Reading an antibody interface on a KEOPS complex subunit

The surface this antibody covers is mostly a sheet of strands, together with a loop and the edge of a helix, and it mixes charged side chains with exposed aromatic rings. It belongs to a KEOPS complex subunit from a Candidatus Bathyarchaeota archaeon, possibly just one domain of the protein.

Target sequence: MEAEIKLEYGTSKEAKAVSEAISPDNIDAPAGLSIQTFYSRNTVTTIVRYGEDNVMTFLSTIDDVLRCVSTAEKALISAKKAEQIS

Starting antibody Fv: VH: QVQLVQSGAEVKKPGSSVKVSCKASGYTSNLHDINWVRQAPGQGLEWIGQIDVYFEKTNYNAKFQGRVTITVDKSTTTAYMELSSLRSEDTAVYFCAGLVQSEDGYLEEYWGQGTTVTVSS VL: DIQMTQSPSSLSASVGDRVTITCKASQDIDSNLAWYQQKPGKAPKFLIYYGKSLAWGVPDRFSGSGSGTDFTLTISSLQPEDFATYFCQQSDNYPDTFGQGTKLEIK

Structure prediction before any mutation:
Amino acid sequence: MEAEIKLEYGTSKEAKAVSEAISPDNIDAPAGLSIQTFYSRNTVTTIVRYGEDNVMTFLSTIDDVLRCVSTAEKALISAKKAEQIS
Amino acid sequence: QVQLVQSGAEVKKPGSSVKVSCKASGYTSNLHDINWVRQAPGQGLEWIGQIDVYFEKTNYNAKFQGRVTITVDKSTTTAYMELSSLRSEDTAVYFCAGLVQSEDGYLEEYWGQGTTVTVSS
Amino acid sequence: DIQMTQSPSSLSASVGDRVTITCKASQDIDSNLAWYQQKPGKAPKFLIYYGKSLAWGVPDRFSGSGSGTDFTLTISSLQPEDFATYFCQQSDNYPDTFGQGTKLEIK
């Protein structure tokens, strides 16, 4: 099973920050499941591959990736607000 | 592995247009974008623009805005760069380059062989 | 546009030498820098991305360092096949821009 998650941001700094937040080192992946993330310019790409047939494990991992994305995006919004006040 | 094969050399008159193709073959499912870069004789590299293969979103160097169109045909994995209103200064070798993430997680970038475009009266 | 300035413009070195090429960006580009090798009549070859990461198949005598504005490509023990022109490229902001190149000649 394979899924691609593609995200687009306004700057490369935002893309880099999100890609680091959802790095495989920051997500505990079950055995047989791989998560690969990179950014290029303003785009983040994550590829999730699973060599087993347990659909629930696969979908739960995608949910975990999307939670990490949401958390990173909230952190970016907070950082932008702090910069705009100055 | 990805291989990029470009269309053949072209000789053009000033004022005309050229359309260069760049066909990707092999394991192209992880092809992220296609960039177009040119190199005039004895000169450095100049970025023309790129297209994101998935979103089909383009970004052009403002130097070429209004004269360049970059497209991709996803069904054949072929990118095209069309440059109009050609001038002698557009004489160059035109390259396409594709960014790919390998199965091992490394980034790789594959380049076409180059297409020589000569603009002369 | 972000200007990329390479130093030196050319150099000559012997097989076995350590060679250092620098690239300076006109503004902070974080780690959004790549290095390329180009031989006469050939397309550029992807060497290093993110400032420090070796592309697949690149010999480990090549290394990259730096972030922000100052970047360095190092060849630790020059080989005959390393005769080429080297370019840096930034992809932090559109348009992408290349350094003017450094021609490495082997004595």

Numbering runs sequentially along each chain and follows no antibody scheme. Antibody residues carry the prefix VH or VL, and residues without a prefix are the target's. All structures, and the direction of every change in binding, are computed predictions that no measurement has confirmed.

At the start, VH Y54 and VH F55 rest against K6, VH K57 pairs with E8, and VH H32, VH Q101 and VH L107 gather around F38. R41, in the loop, forms salt bridges with VH D33 and VL D96. VL Y50 lies against Y39, and VL D30 pairs with K16 in the helix. Each mutant is made from the best design so far, the incumbent, and compared with it.

Mutant 1. Together, VH D104Y, VL D28R and VL Y50L are predicted to be very harmful. The two aspartates only graze Q36 and K13, but VL Y50 rests against Y39 and hydrogen bonds to its backbone. Leucine has neither the ring nor the hydroxyl, which may matter, although the mutant cannot be placed reliably enough to show new contacts. The starting design remains the incumbent.

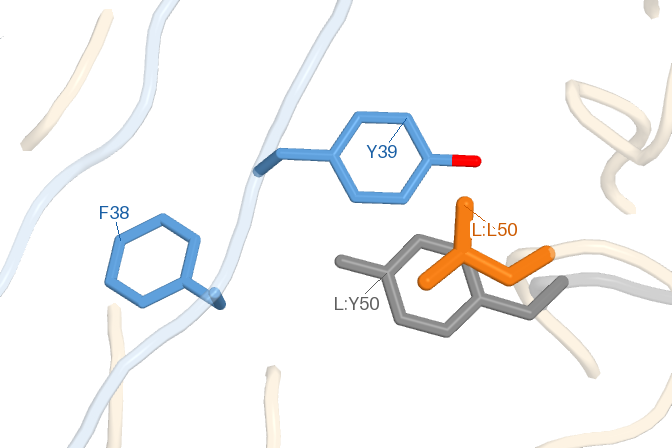
VL Y50L beside F38 and Y39, with the old side chain in gray, the new one in orange and target residues in blue. The close-ups each come from a single predicted structure, whose polar contacts are dashed; some don't hold up in repeat predictions, and the text doesn't count them.

Mutant 2. With VL S91I alone, predicted affinity decreases. Serine just reaches R41, whereas isoleucine presses against it, so closer contact is not necessarily better. A branched hydrocarbon probably makes a poor neighbour for a charged group held by aspartates. The edit is dropped.

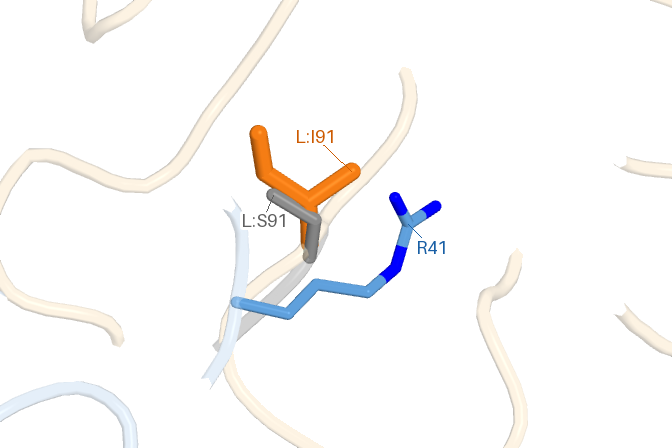
VL S91I beside R41.

Mutant 3. VH Y54T is predicted to be helpful. Tyrosine simply leans on K6, while threonine keeps that contact and adds a hydrogen bond. Nearby, VH D52 gains a salt bridge to K6, and VH H32 gains both packing and a backbone hydrogen bond with it. Removing the bulky ring plausibly lets these polar groups close around the lysine. This mutant becomes the incumbent.

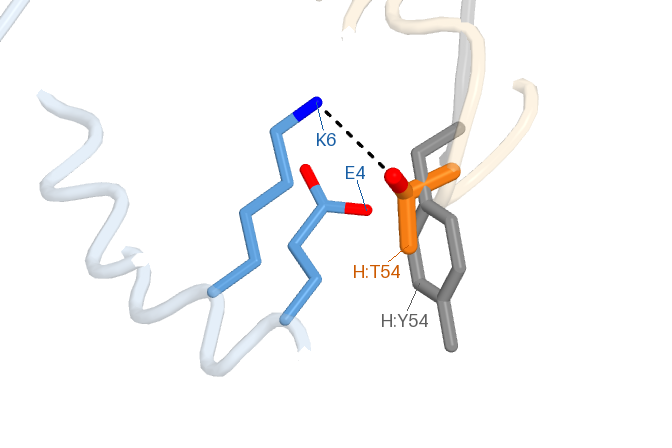
VH Y54T beside E4 and K6.

Mutant 4. The combination of VH Y27H, VH F55L and VH G105N is predicted to be harmless, but no improvement. VH position 27 makes no lasting contact either way, leucine lies against K6 as phenylalanine does, and the asparagine only skims P24, Q36 and T37. K6 loses its hydrogen bond from VH T54 and its packing with VH H32, and the contacts do not explain why this costs so little. The incumbent stays.

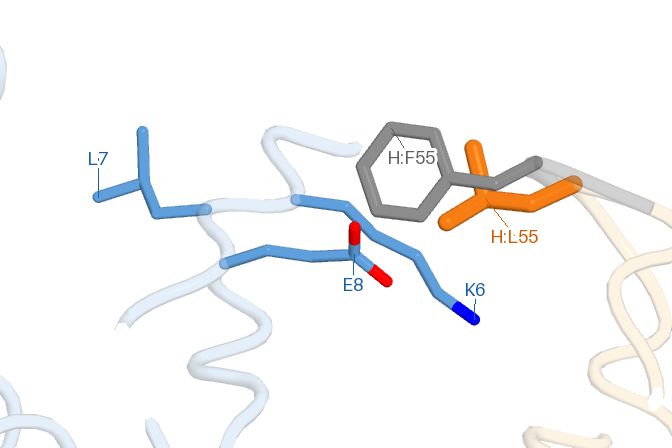
VH F55L beside K6, L7 and E8.

Mutant 5. VH D104G, VL D30A and VL S31W are jointly expected to hurt badly. Alanine cannot keep the salt bridge from VL D30 to K16, and tryptophan adds bulk where VL S31 lightly meets the same lysine. Glycine may also loosen CDR-H3. No dependable binding arrangement emerges to separate these explanations, and none of the edits is kept.

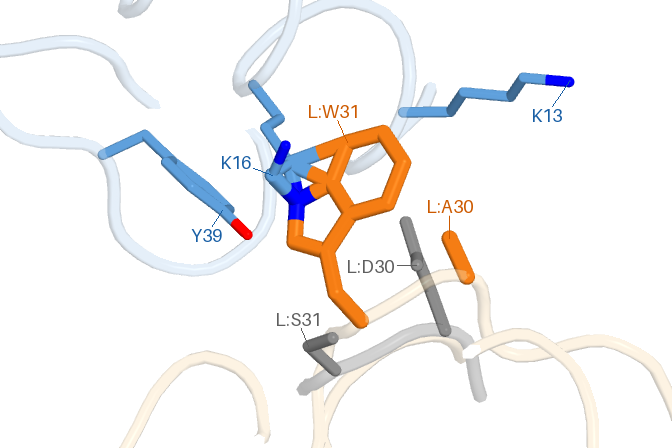
VL D30A and VL S31W beside K13, K16 and Y39.

Mutant 6. With VH S29P, VH S102K and VL D30R, the modelled interface deteriorates sharply. The arginine gives up the salt bridge to K16 and merely brushes S12 and K13, suggesting that a positive charge ill suits this lysine-bearing helix. Proline loses a faint contact with E2, and the new lysine stays at the fringe of Q36. VH H32 also loses contacts with K6 and T43. New packing by VH Q50 on R41 and VH F55 on E8 does not compensate, so the incumbent stands.

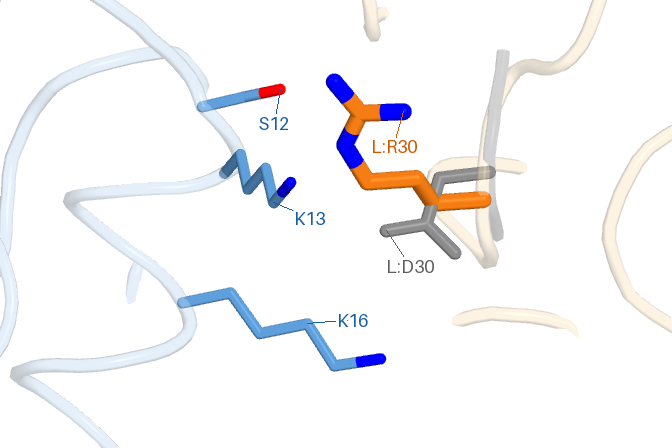
VL D30R beside S12, K13 and K16.

Mutant 7. VH H32K, VL D30E and VL D96L are predicted to be severely harmful as a set. VH H32 hydrogen bonds to K6 and nestles against F38 and T43, so lysine there would bring like charges together. Leucine removes the charge that VL D96 offers R41, while glutamate keeps the charge facing K16 but lengthens its reach. The mutant's position on the target is too uncertain to assign blame, and it is set aside.

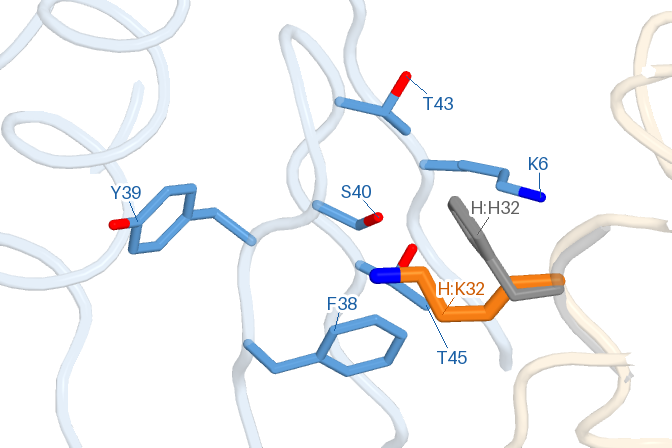
VH H32K, laid onto the earlier design's pose, beside K6, F38, Y39, S40, T43 and T45.

Mutant 8. When VH K57T, VH L99F and VL Y50E are combined, predicted affinity decreases steeply. Threonine cannot replace the salt bridge from VH K57 to E8, and glutamate offers Y39 no ring. Phenylalanine enlarges a residue that only skirts F38 and S40. Any of these could contribute, since the new contacts cannot be modelled with confidence. The incumbent is unchanged.

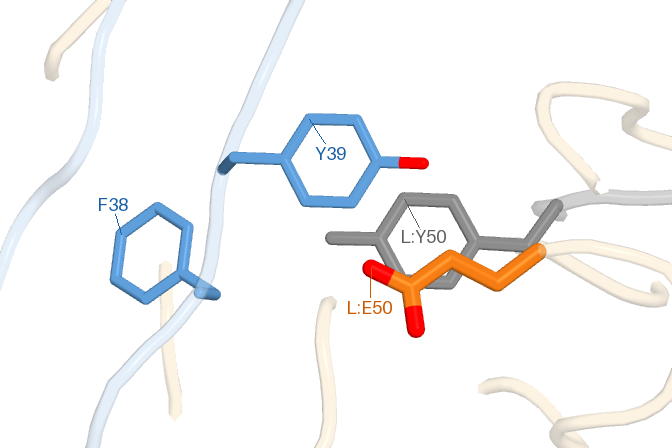
VL Y50E beside F38 and Y39.

Mutant 9. With VH V53I, VH D104S and VL S91D, the modelled interface improves. VH position 53 has no steady contact before or after, and VH position 104 stays marginal to Q36. The new aspartate settles against R41, VH Q50 joins it there, and VH H32 now reaches S40. Isoleucine at VL position 91 also meets R41 yet fares worse, so a negative charge may be what suits the site. Still, no new salt bridge appears, and the gain cannot be credited to one edit. All three pass into the new incumbent.

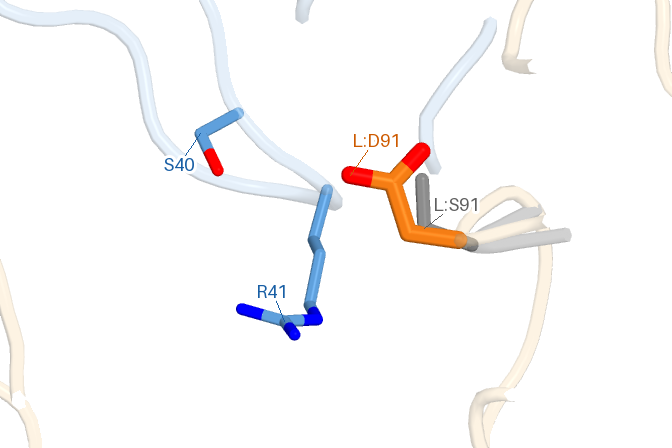
VL S91D beside S40 and R41.

Mutant 10. VH D52Y, VL Y50R and VL D92V together are expected to hurt greatly. Tyrosine forfeits the salt bridge from VH D52 to K6, arginine replaces the ring against Y39, and valine cannot supply the hydrogen bond from VL D92 to S12. Disturbing these separate sites at once may be why no convincing complex is found. The edits are discarded.

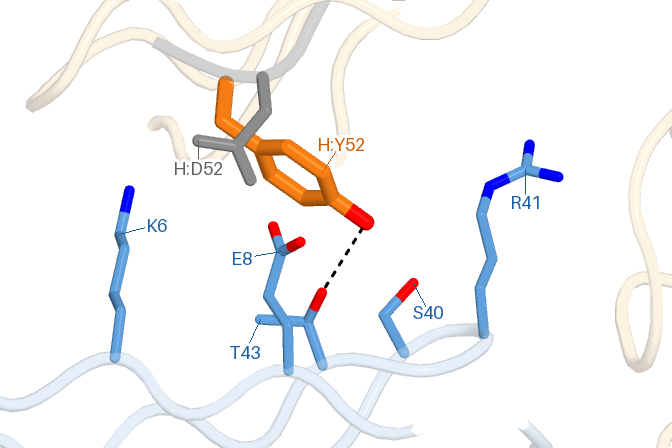
VH D52Y beside K6, E8, S40, R41 and T43.

Mutant 11. Under VH F55W, VL Y50F and VL D91L, predicted affinity decreases greatly. The new side chains still lie against K6, Y39 and R41, respectively. However, phenylalanine loses the hydrogen bond to the Y39 backbone, and leucine puts hydrocarbon beside R41, echoing mutant 2. VH H32 lets go of S40 and VH Q50 of R41, while hydrogen bonds appear from VH N30 to R49 and from the VH S102 backbone to Q36. Packing seems a poor substitute for the original polar groups, and the incumbent is retained.

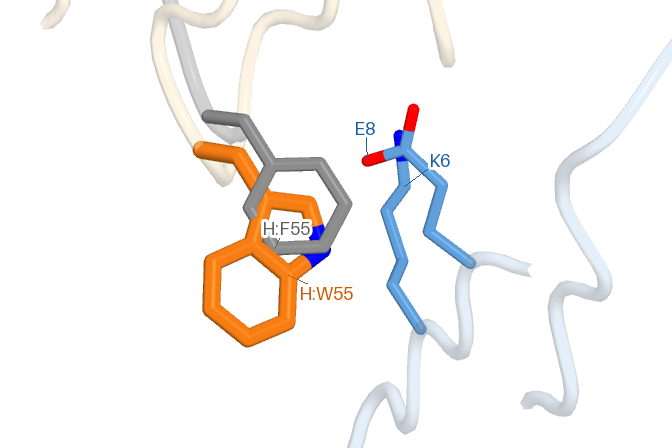
VH F55W beside K6 and E8.

Mutant 12. VH T54F, VL D30E and VL D96Y are predicted to be strongly harmful in combination. In the incumbent, VH T54 hydrogen bonds to E4 and K6, which a phenylalanine side chain cannot do. Tyrosine removes a salt bridge to R41, and glutamate may shift the pairing with K16. These are inferences from the old contacts, since the mutant has no trustworthy placement. It goes no further.

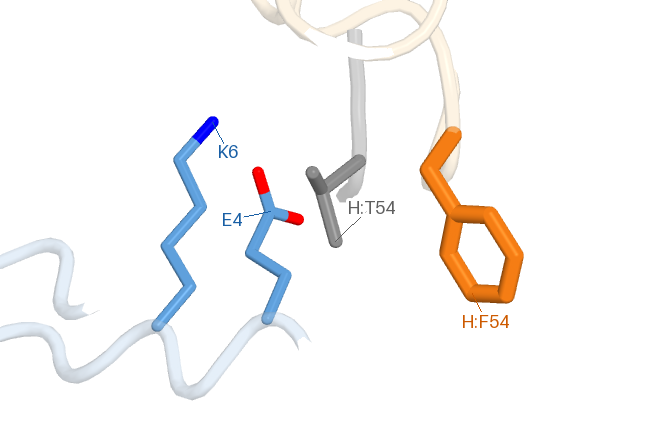
VH T54F, laid onto the earlier design's pose, beside E4 and K6.

Mutant 13. With VH H32W, VH S102H and VL D96E, the modelled interface deteriorates severely. Tryptophan may be too large for the space VH H32 occupies among K6, F38, S40 and T43. Glutamate keeps the charge toward R41 but may overshoot, and VH S102 has only glancing contact with Q36 and R49 to lose. The new arrangement is unresolved, and the incumbent holds.

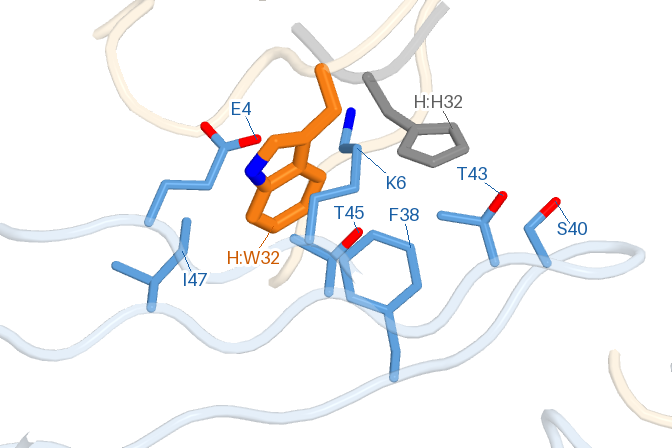
VH H32W beside E4, K6, F38, S40, T43, T45 and I47.

Mutant 14. The edits VH S102D, VH E103P and VL Y94K are expected to hurt substantially. VH E103 rests against R49 and bonds to Q36 through its backbone, which proline could distort, as could a new charge next door. Lysine replaces a ring that flanks R41 with a charge likely to repel it. No reliable model of the complex distinguishes these effects, and the edits are left behind.

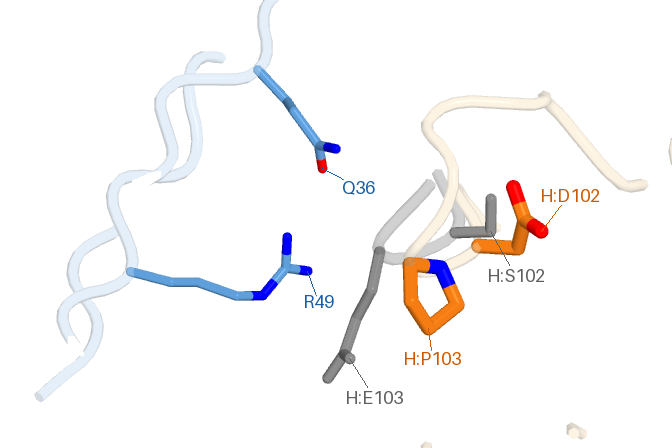
VH E103P and VH S102D, laid onto the earlier design's pose, beside Q36 and R49.

Mutant 15. For VH T54H, VH E103A and VL S31W, predicted affinity decreases by a wide margin. Histidine can form hydrogen bonds, but it returns a ring to the site by E4 and K6 where threonine outperforms tyrosine. Alanine shortens the side chain against R49, and tryptophan again adds bulk near K16. How this mutant would sit remains unclear, so crowding is only a possibility. The incumbent remains.

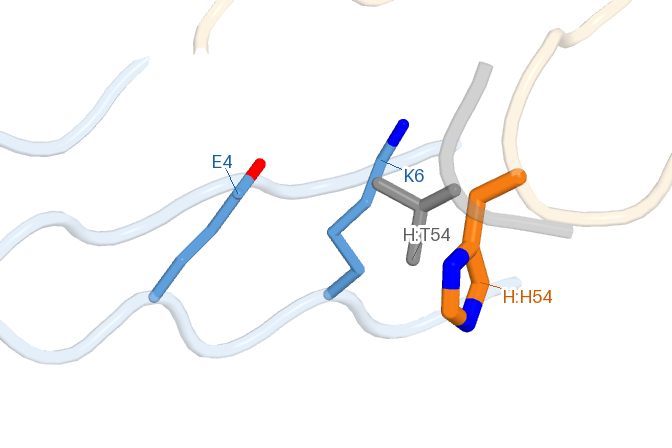
VH T54H beside E4 and K6.

Mutant 16. VH N35S, VH G105D and VL N32D are together predicted to be harmful. VH D105 gains a hydrogen bond and packing with Q36, and VL D32 keeps the bonds to S12 and Y39 while moving against Y39. The shorter serine, however, loses the hydrogen bond from VH N35 to R41. VH H32 also loses its contact with S40 and a hydrogen bond to K6, and VH N30 leaves I47. The central losses seem to outweigh the gains at the edge, and the edits are not kept.

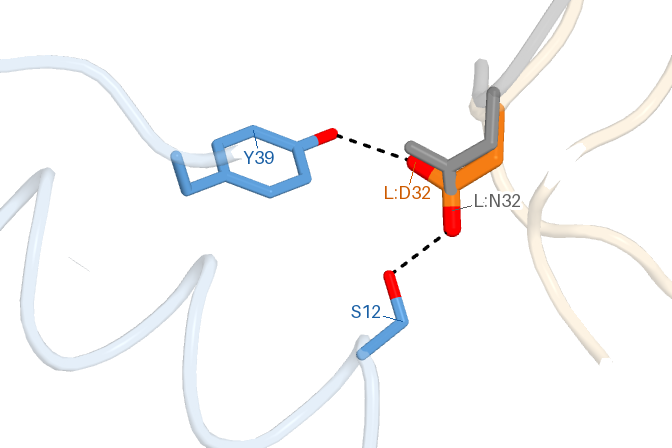
VL N32D beside S12 and Y39.

The best design overall is mutant 9, which carries VH V53I, VH Y54T, VH D104S and VL S91D. It is predicted to bind far better than the start, though confidence in its modelled interface is only moderate.

Final sequence: VH: QVQLVQSGAEVKKPGSSVKVSCKASGYTSNLHDINWVRQAPGQGLEWIGQIDITFEKTNYNAKFQGRVTITVDKSTTTAYMELSSLRSEDTAVYFCAGLVQSESGYLEEYWGQGTTVTVSS VL: DIQMTQSPSSLSASVGDRVTITCKASQDIDSNLAWYQQKPGKAPKFLIYYGKSLAWGVPDRFSGSGSGTDFTLTISSLQPEDFATYFCQQDDNYPDTFGQGTKLEIK

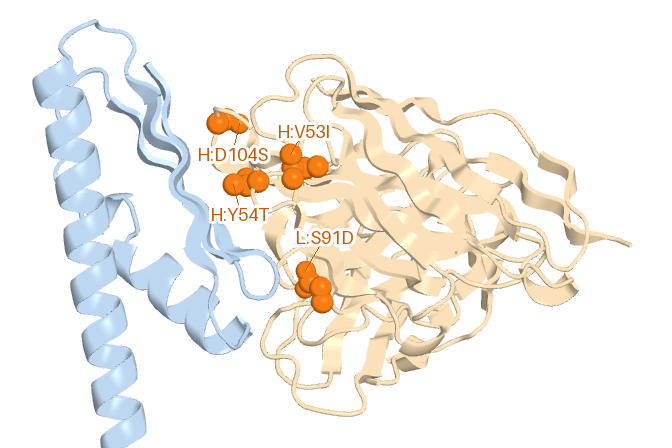
The whole final complex, with the target in pale blue, the antibody in pale orange and side chains that differ from the start as orange spheres.

The predictions favor a binder that surrounds K6 and R41 with polar partners. Near K6, they favor a small hydrogen-bonding residue at VH T54, an acid at VH D52 and a compact polar ring at VH H32, while VH F55 appears to tolerate leucine. Near R41, they favor short acids at VH D33, VL D91 and VL D96, a hydrogen bond from VH N35, and the flanking ring of VL Y94.

Between and beyond these sites, VH H32, VH Q101 and VH L107 cover F38, and VL Y50 gives Y39 both a ring and a hydroxyl. VL N32 and VL D92 provide hydrogen bonds to S12, VH E103 meets Q36 and R49, and opposite charges pair VL D30 with K16 and VH K57 with E8.

The predictions disfavor rings at VH position 54, hydrophobic side chains at VL position 91, positive charges facing the target's lysines and arginines, and replacement of VH H32, VL D30, VL Y50 or VL D96. Only the preferences for threonine over tyrosine at VH position 54 and against isoleucine at VL position 91 rest on single edits. The rest are inferred from contacts and combined edits, and deserve correspondingly more caution.